Interviewer: The target is a DUF6894 domain-containing protein from Mesorhizobium sp.: MPKYFFDFSDTGESSPDEAGTELASFEAAKAEAVRSLIEMTAEVPLGGTHRELTMSVRDESGRNLAQAVITFEVRVLD

The starting nanobody, numbered sequentially along its chain, is: EVQLVESGGGVVQPGGSLRLSCAASGFTFRISTMYWYRQAAGIERELIASIGHGGRTFYVDSVKGRFTISRDNSENTMYLQMNSLRAEDTGLYYCTARERDDDDPFGPSKRYWGQGTLVTVSS

Predicted complex (target, then binder):
Amino acid sequence: MPKYFFDFSDTGESSPDEAGTELASFEAAKAEAVRSLIEMTAEVPLGGTHRELTMSVRDESGRNLAQAVITFEVRVLD
Amino acid sequence: EVQLVESGGGVVQPGGSLRLSCAASGFTFRISTMYWYRQAAGIERELIASIGHGGRTFYVDSVKGRFTISRDNSENTMYLQMNSLRAEDTGLYYCTARERDDDDPFGPSKRYWGQGTLVTVSS
Repeated sequence: MPKYFFDFSDTGESSPDEAGTELASFEAAKAEAVRSLIEMTAEVPLGGTHRELTMSVRDESGRNLAQAVITFEVRVLD
Repeated sequence: EVQLVESGGGVVQPGGSLRLSCAASGFTFRISTMYWYRQAAGIERELIASIGHGGRTFYVDSVKGRFTISRDNSENTMYLQMNSLRAEDTGLYYCTARERDDDDPFGPSKRYWGQGTLVTVSS
């Protein structure tokens, strides 16, 4: 099965995947990126008023194929 | 009744190795994302590694290259191989699980925690 790499970042702080995961297809890899990103939102420390979390899919050649993105912002209103 | 039971903690010298185990029961292990957290004295618990149901792994920078997370779905057990241990690795190591009951990444999930196993790295 093809191997895909899932690189996480949190507002510019990057955590590259060095191990990789064998998955049946690129569609499976995209689904895993989305699921993994959503799960990570519960694991990051709360704080700040702006966050950008990403999960990026790379193939074995190092090519970036897709990126899932979650952003949030807290606005104080008058 | 859900249980996560950590074992394998102990006292080890710097540069040494330990292997932690987390035996799981009472939930569907193979579809769960499994995590190791660590808590040093006076500090909040921190994520150190995770492994998804498909085998995708994540490590924080401070343990990359030294720690390896793995799972055995047939034994409902997760492991953490810790090599090249440092004094900074001393702490209580928790096994924790997120169980999701379907394919919807936005659907509800349940979170379970173990009691922890103590790792002490000292000369």

Designer: All structures and outcomes here are computed predictions, not measurements, and real binding may differ.

Interviewer: In the first trial, does R111→H reduce the binder's affinity for the target?

Designer: Yes, predicted affinity falls sharply. R111, in the binder's CDR3 loop, forms a salt bridge with target E43. With histidine, the binder cannot be placed reliably. A shorter, mostly uncharged side chain probably cannot replace that bridge. The starting design remains the incumbent.

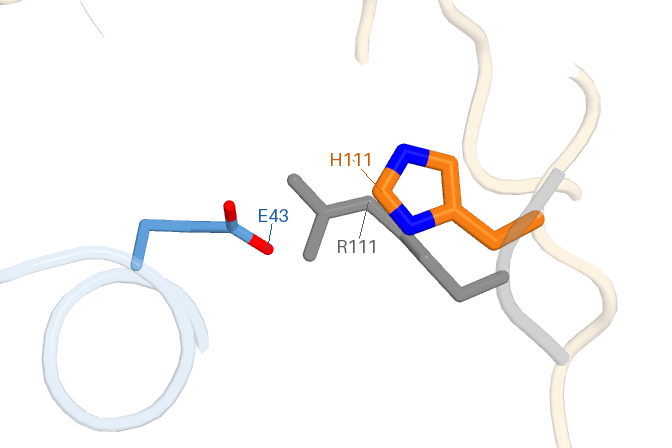
R111→H beside target E43, with the old side chain gray, the new one orange and target residues blue. Throughout, dashed lines are the polar contacts of just the one model drawn; a bond that most other predictions lack is treated as absent in the text.

Interviewer: Does the H53→R/G54→Y variant lose affinity?

Designer: No, it gains predicted affinity and becomes the incumbent. In CDR2, H53 only grazes target E32 and R35, and G54 hardly reaches target T21. The new tyrosine rests against target L23, while the arginine sits near the like charge of target R35. Added hydrophobic contact may outweigh that repulsion, but neither swap is tested alone.

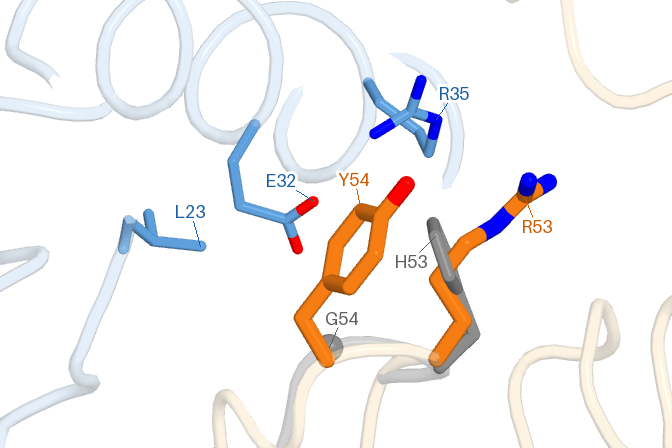
H53→R/G54→Y with target L23, E32 and R35.

Interviewer: Hypothetically, would R56→N/R98→L make binding worse or better?

Designer: Worse, by prediction, so both are dropped. R56 in CDR2 lies against target F6 and S36, hydrogen-bonds to S36 and forms a salt bridge with E32. Asparagine instead bonds to the target backbone at F6 and S15 and touches F8. In CDR3, leucine keeps R98's contact with target E39 but loses its bridge to E43. The binder shifts, and a new bridge from its R100 to target E39 apparently cannot make up for the two lost.

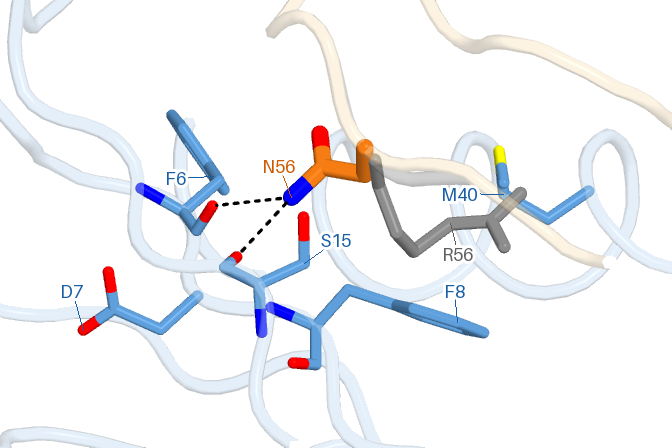
R56→N, with the old binder laid onto the new pose, near target F6, D7, F8, S15 and M40.

Interviewer: What is the expected outcome of T33→S/R56→Y relative to the incumbent?

Designer: Likely impaired, so the incumbent stays. Serine keeps T33's hydrogen bond from CDR1 to target E39. Tyrosine covers target F6, E32 and S36, but offers E32 a neutral hydrogen bond in place of a salt bridge. Binder K64 also loses its bonds to target S15 and P16. This trial cannot apportion the blame.

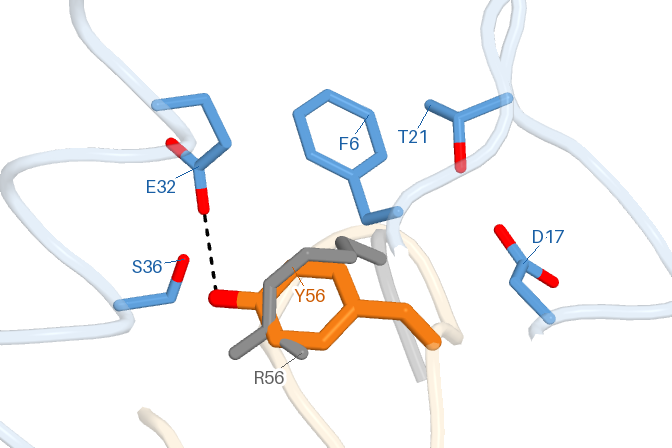
R56→Y among target F6, D17, T21, E32 and S36.

Interviewer: Would T33→S alone bind less well than the incumbent?

Designer: Yes, less well in the prediction, so threonine stays. The hydrogen bond to target E39 survives, yet binder R56 loses its bridge to target E32, and binder K64 its bond to target S15. Threonine's extra methyl group may help seat the binder, though the local contacts don't explain the result.

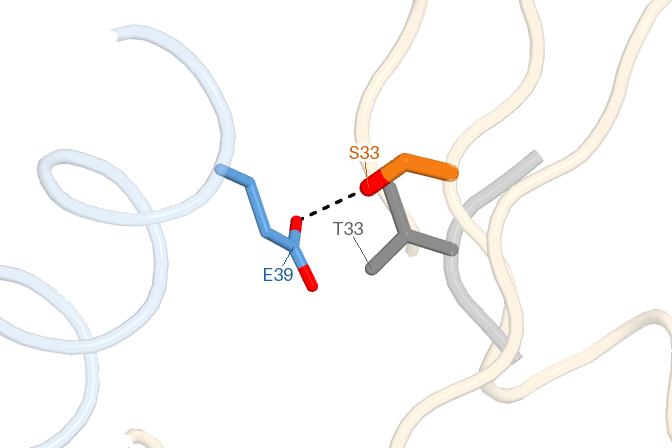
T33→S beside target E39.

Interviewer: Does R100→Y/K110→R improve binding, or is it a liability?

Designer: It improves modelled binding, and both CDR3 swaps carry forward. R100 scarcely meets target E39, whereas tyrosine lies against it and donates a hydrogen bond. Binder T33 now also nestles against E39. Position 110 makes no lasting target contact with either side chain, so tyrosine is the likelier contributor, although it isn't isolated.

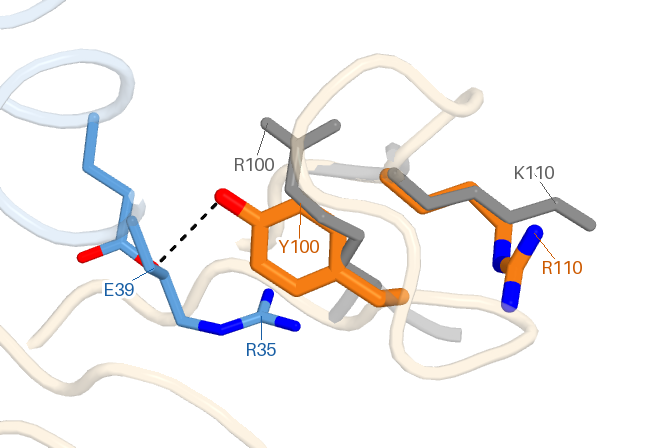
R100→Y/K110→R with target R35 and E39.

Interviewer: Does Y100→R/F106→Y reduce affinity?

Designer: Yes, computed affinity drops steeply, and neither is kept. Arginine forms a salt bridge with target E39, replacing tyrosine's packing and hydrogen bond. Y106, also in CDR3, keeps phenylalanine's contact with target I38 and adds V34. Elsewhere, binder R56 loses its bridge to target E32. That loss, the missing ring at 100 or a hydroxyl beside hydrophobic residues could each matter. A new salt bridge is no guarantee of a gain.

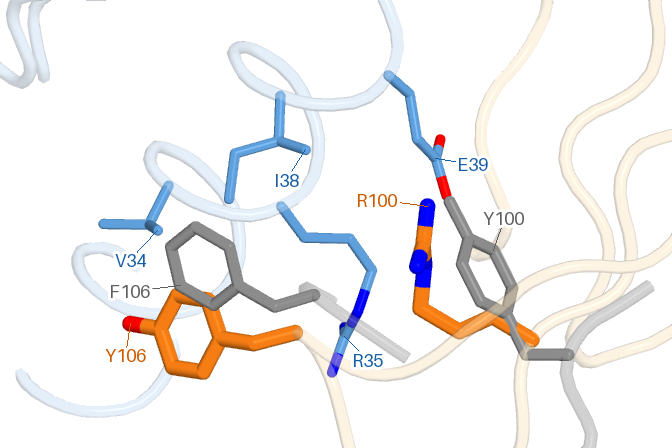
Y100→R/F106→Y with target V34, R35, I38 and E39.

Interviewer: Does the T33→E/Y35→T variant lose affinity?

Designer: Yes, much of the predicted affinity is lost, so the incumbent stands. Glutamate replaces T33's hydrogen bond to target E39 with a negative charge close to both E39 and E43, which probably repel it. At binder position 35, also in CDR1, threonine still touches target E43, as tyrosine does, but has less surface to offer. Either swap could contribute.

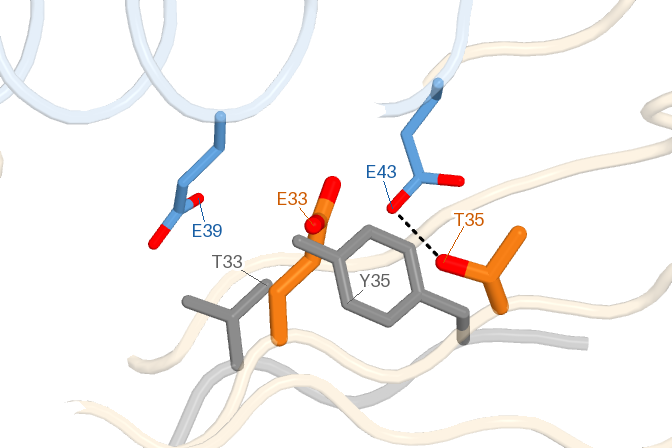
T33→E/Y35→T beside target E39 and E43.

Interviewer: Would T33→S/D102→E make this binder worse or better?

Designer: Far worse, according to the prediction, and both are discarded. Serine keeps the hydrogen bond to target E39 but loses threonine's packing there. In CDR3, D102 just brushes target R35, and the longer glutamate finds no steady partner. The bridge from binder R56 to target E32 disappears again.

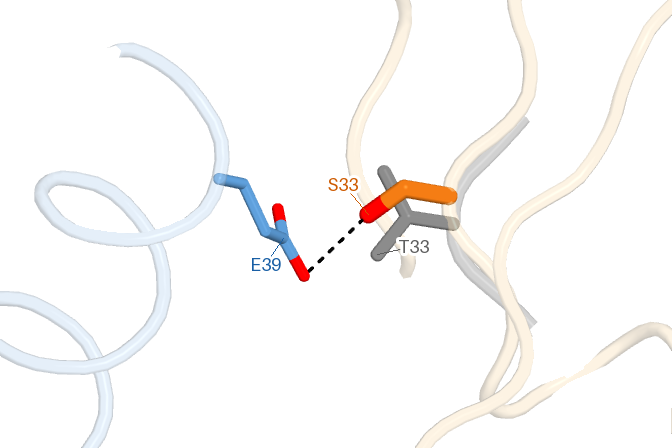
T33→S with target E39.

Interviewer: How is Y54→I/F58→V expected to compare with the incumbent?

Designer: Likely much impaired, so both CDR2 rings stay. Isoleucine keeps the contact with target L23 and adds E32, while valine, like phenylalanine, touches target F8 and M40. Binder Y100 loses its hydrogen bond to target E39. The partners change too little to explain so large a drop, though smaller side chains may fill these hydrophobic surfaces less completely.

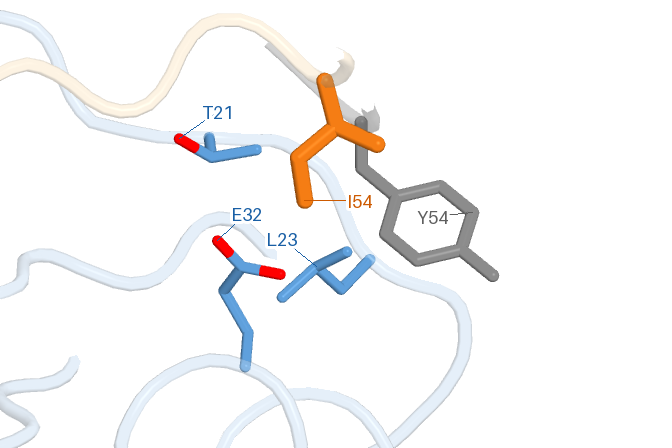
Y54→I near target T21, L23 and E32.

Interviewer: Would the P105→D/F106→L variant bind less well than the incumbent?

Designer: No, it is predicted to bind about as well, and the incumbent is unchanged. In CDR3, proline touches target R35 and I38. Aspartate gives up I38 but forms a salt bridge with R35, while binder D103 loses its backbone bond to that arginine. Leucine preserves F106's hydrophobic contact with target I38. Gains and losses may cancel.

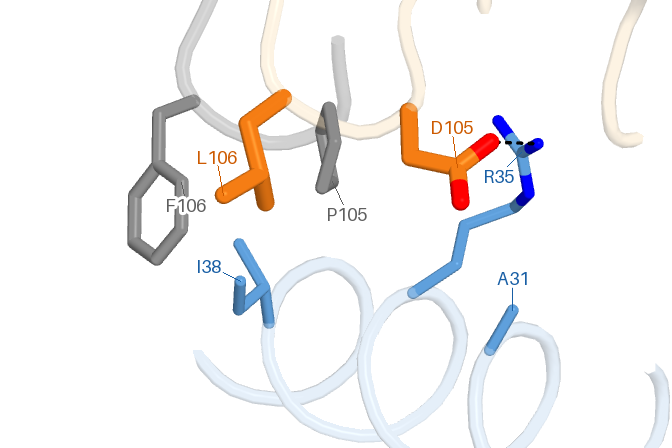
P105→D/F106→L with target A31, R35 and I38.

Interviewer: Does T33→K improve binding, or is it a liability?

Designer: It's a severe predicted liability and is rejected. Threonine bonds to and sits against target E39, whereas lysine yields no trustworthy pose. A positive charge looks attractive beside target E39 and E43, but the long side chain may simply not fit.

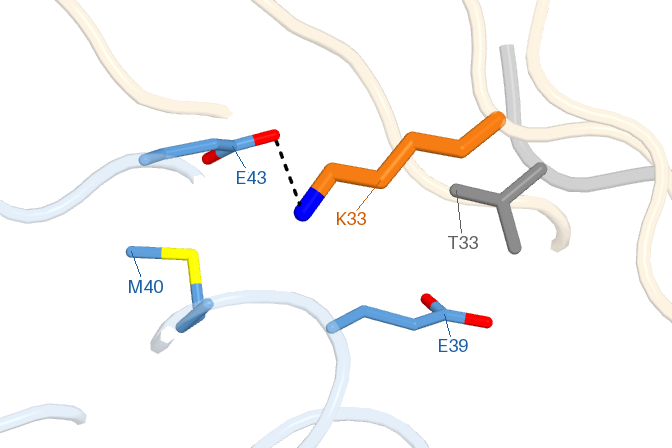
T33→K near target E39, M40 and E43.

Interviewer: Does T33→S alone reduce the present incumbent's affinity?

Designer: Yes, modelled affinity decreases greatly, so threonine stays. Serine again bonds to target E39 but lacks threonine's packing, and binder Y100 loses its own bond to E39. The penalty is larger than before R100→Y/K110→R, suggesting that the methyl group matters more in these surroundings. It also shows that a large drop doesn't require D102→E.

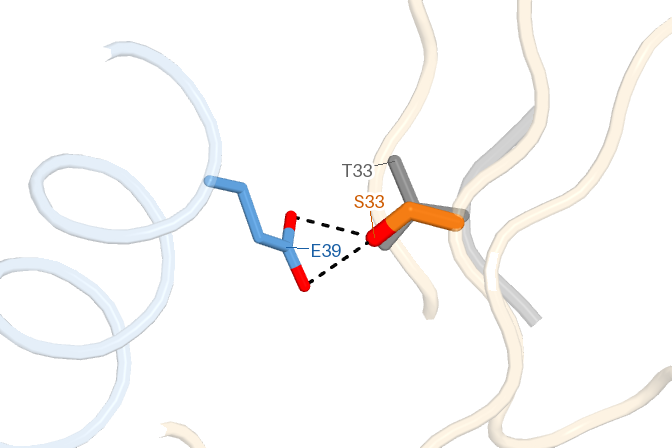
T33→S next to target E39.

Interviewer: Does the binder's Y35→R variant lose affinity?

Designer: Yes, a great deal by prediction, and it is dropped. The CDR1 tyrosine leans on target E43, but with arginine no dependable complex emerges, leaving no new contacts to interpret. Shape may count for more here than an opposite charge.

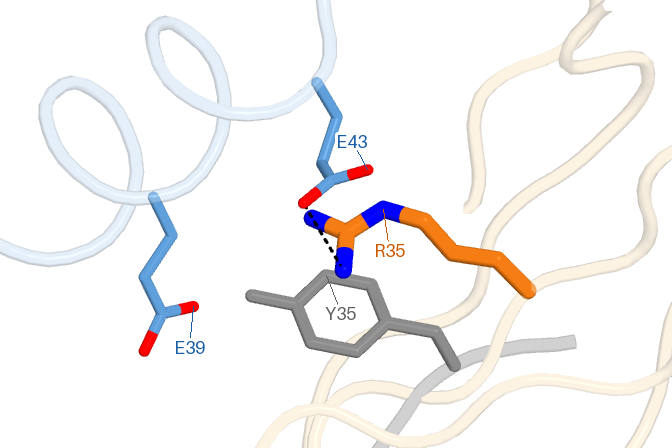
Binder Y35→R near target E39 and E43.

Interviewer: Hypothetically, would T28→P make binding worse or better?

Designer: Better, as modelled, and it joins the incumbent. Neither residue at this CDR1 position keeps contact with the target. Elsewhere, binder D103 gains a salt bridge with target R35, and binder R53 and R98 settle against target R35 and A42, respectively. Binder T33's packing and Y100's bond to target E39 are lost, as is binder R56's bond to target S36, so none of those seems indispensable. Proline restricts the backbone and may favor a useful loop shape, but that is an inference.

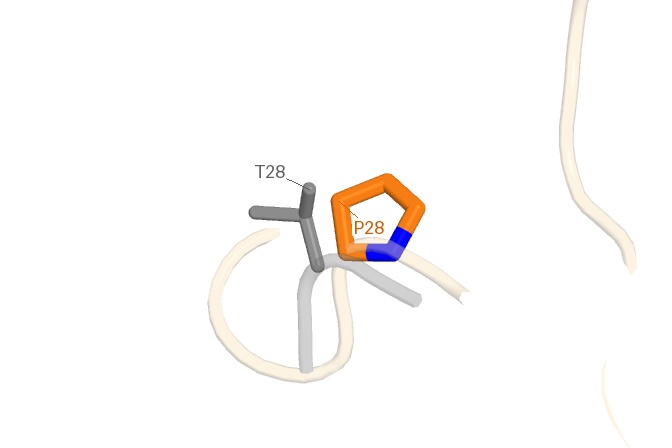
T28→P, with no target residue close enough to draw.

Interviewer: What binding outcome is expected for R53→W/R56→Y?

Designer: Likely far below the incumbent, so neither is adopted. Tryptophan removes the like-charge pairing with target R35 but also the packing, and only skims E32. R56 touches target F6, T21, E32 and S36 and bridges to E32, whereas tyrosine meets just M40. The binder moves, and its K64 loses the bonds to target S15 and P16. Losing R56 is a plausible cause, although it is never swapped alone.

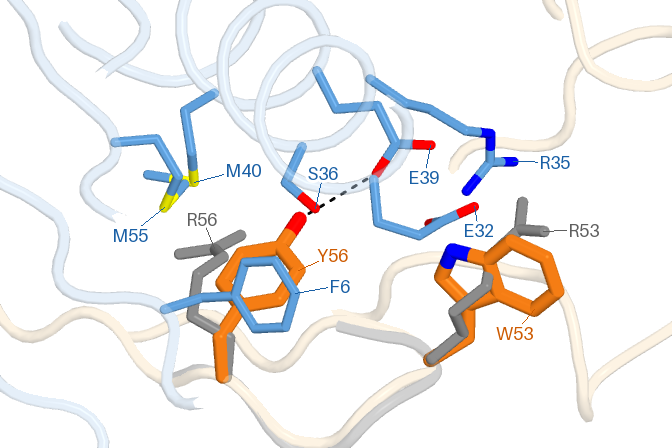
R53→W/R56→Y, with the old binder laid onto the new pose, near target residues including F6, E32, R35, S36 and M40.

Interviewer: Which design comes out best overall?

Designer: The one carrying T28→P/H53→R/G54→Y/R100→Y/K110→R. It has a confidently modelled interface and is predicted to bind far better than the start: EVQLVESGGGVVQPGGSLRLSCAASGFPFRISTMYWYRQAAGIERELIASIGRYGRTFYVDSVKGRFTISRDNSENTMYLQMNSLRAEDTGLYYCTAREYDDDDPFGPSRRYWGQGTLVTVSS

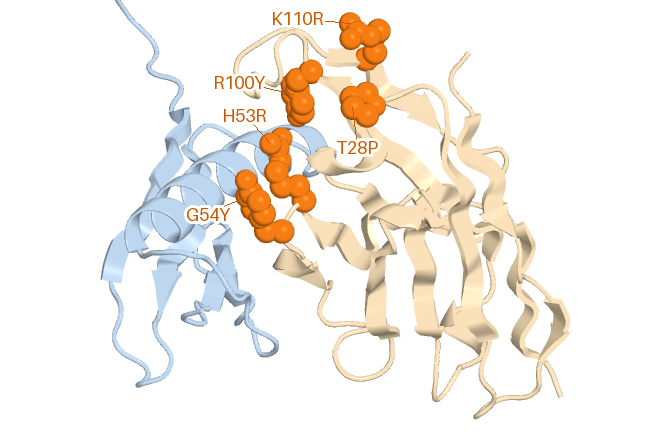
The final complex, with the target pale blue, the binder pale orange and side chains that differ from the start as orange spheres.

Interviewer: What does this target want from a binder?

Designer: The predictions favor well-placed partners for its helical glutamates. Binder R56 bridges to target E32, while binder R98 and R111 bridge to target E43, supported by binder Y35 and Y37. Beside target E39, they favor threonine at binder position 33 and, on evidence from paired swaps, tyrosine at 100.

They also favor hydrophobic cover, apparently aromatic at binder 54 against target L23 and at binder 58 against target F8 and M40. Binder K64 supplies hydrogen bonds to target S15 and P16. Binder D103, P105 and F106 cover target R35 and I38, where P105→D/F106→L is tolerated. Away from the interface, proline is favored at binder 28.

They disfavor serine, glutamate or lysine at binder 33, arginine at 35, histidine at 111, shrinking 54 and 58 together, and every tested pair that replaces R56. Even on this acidic surface, added positive charge seems no substitute for a side chain that fits.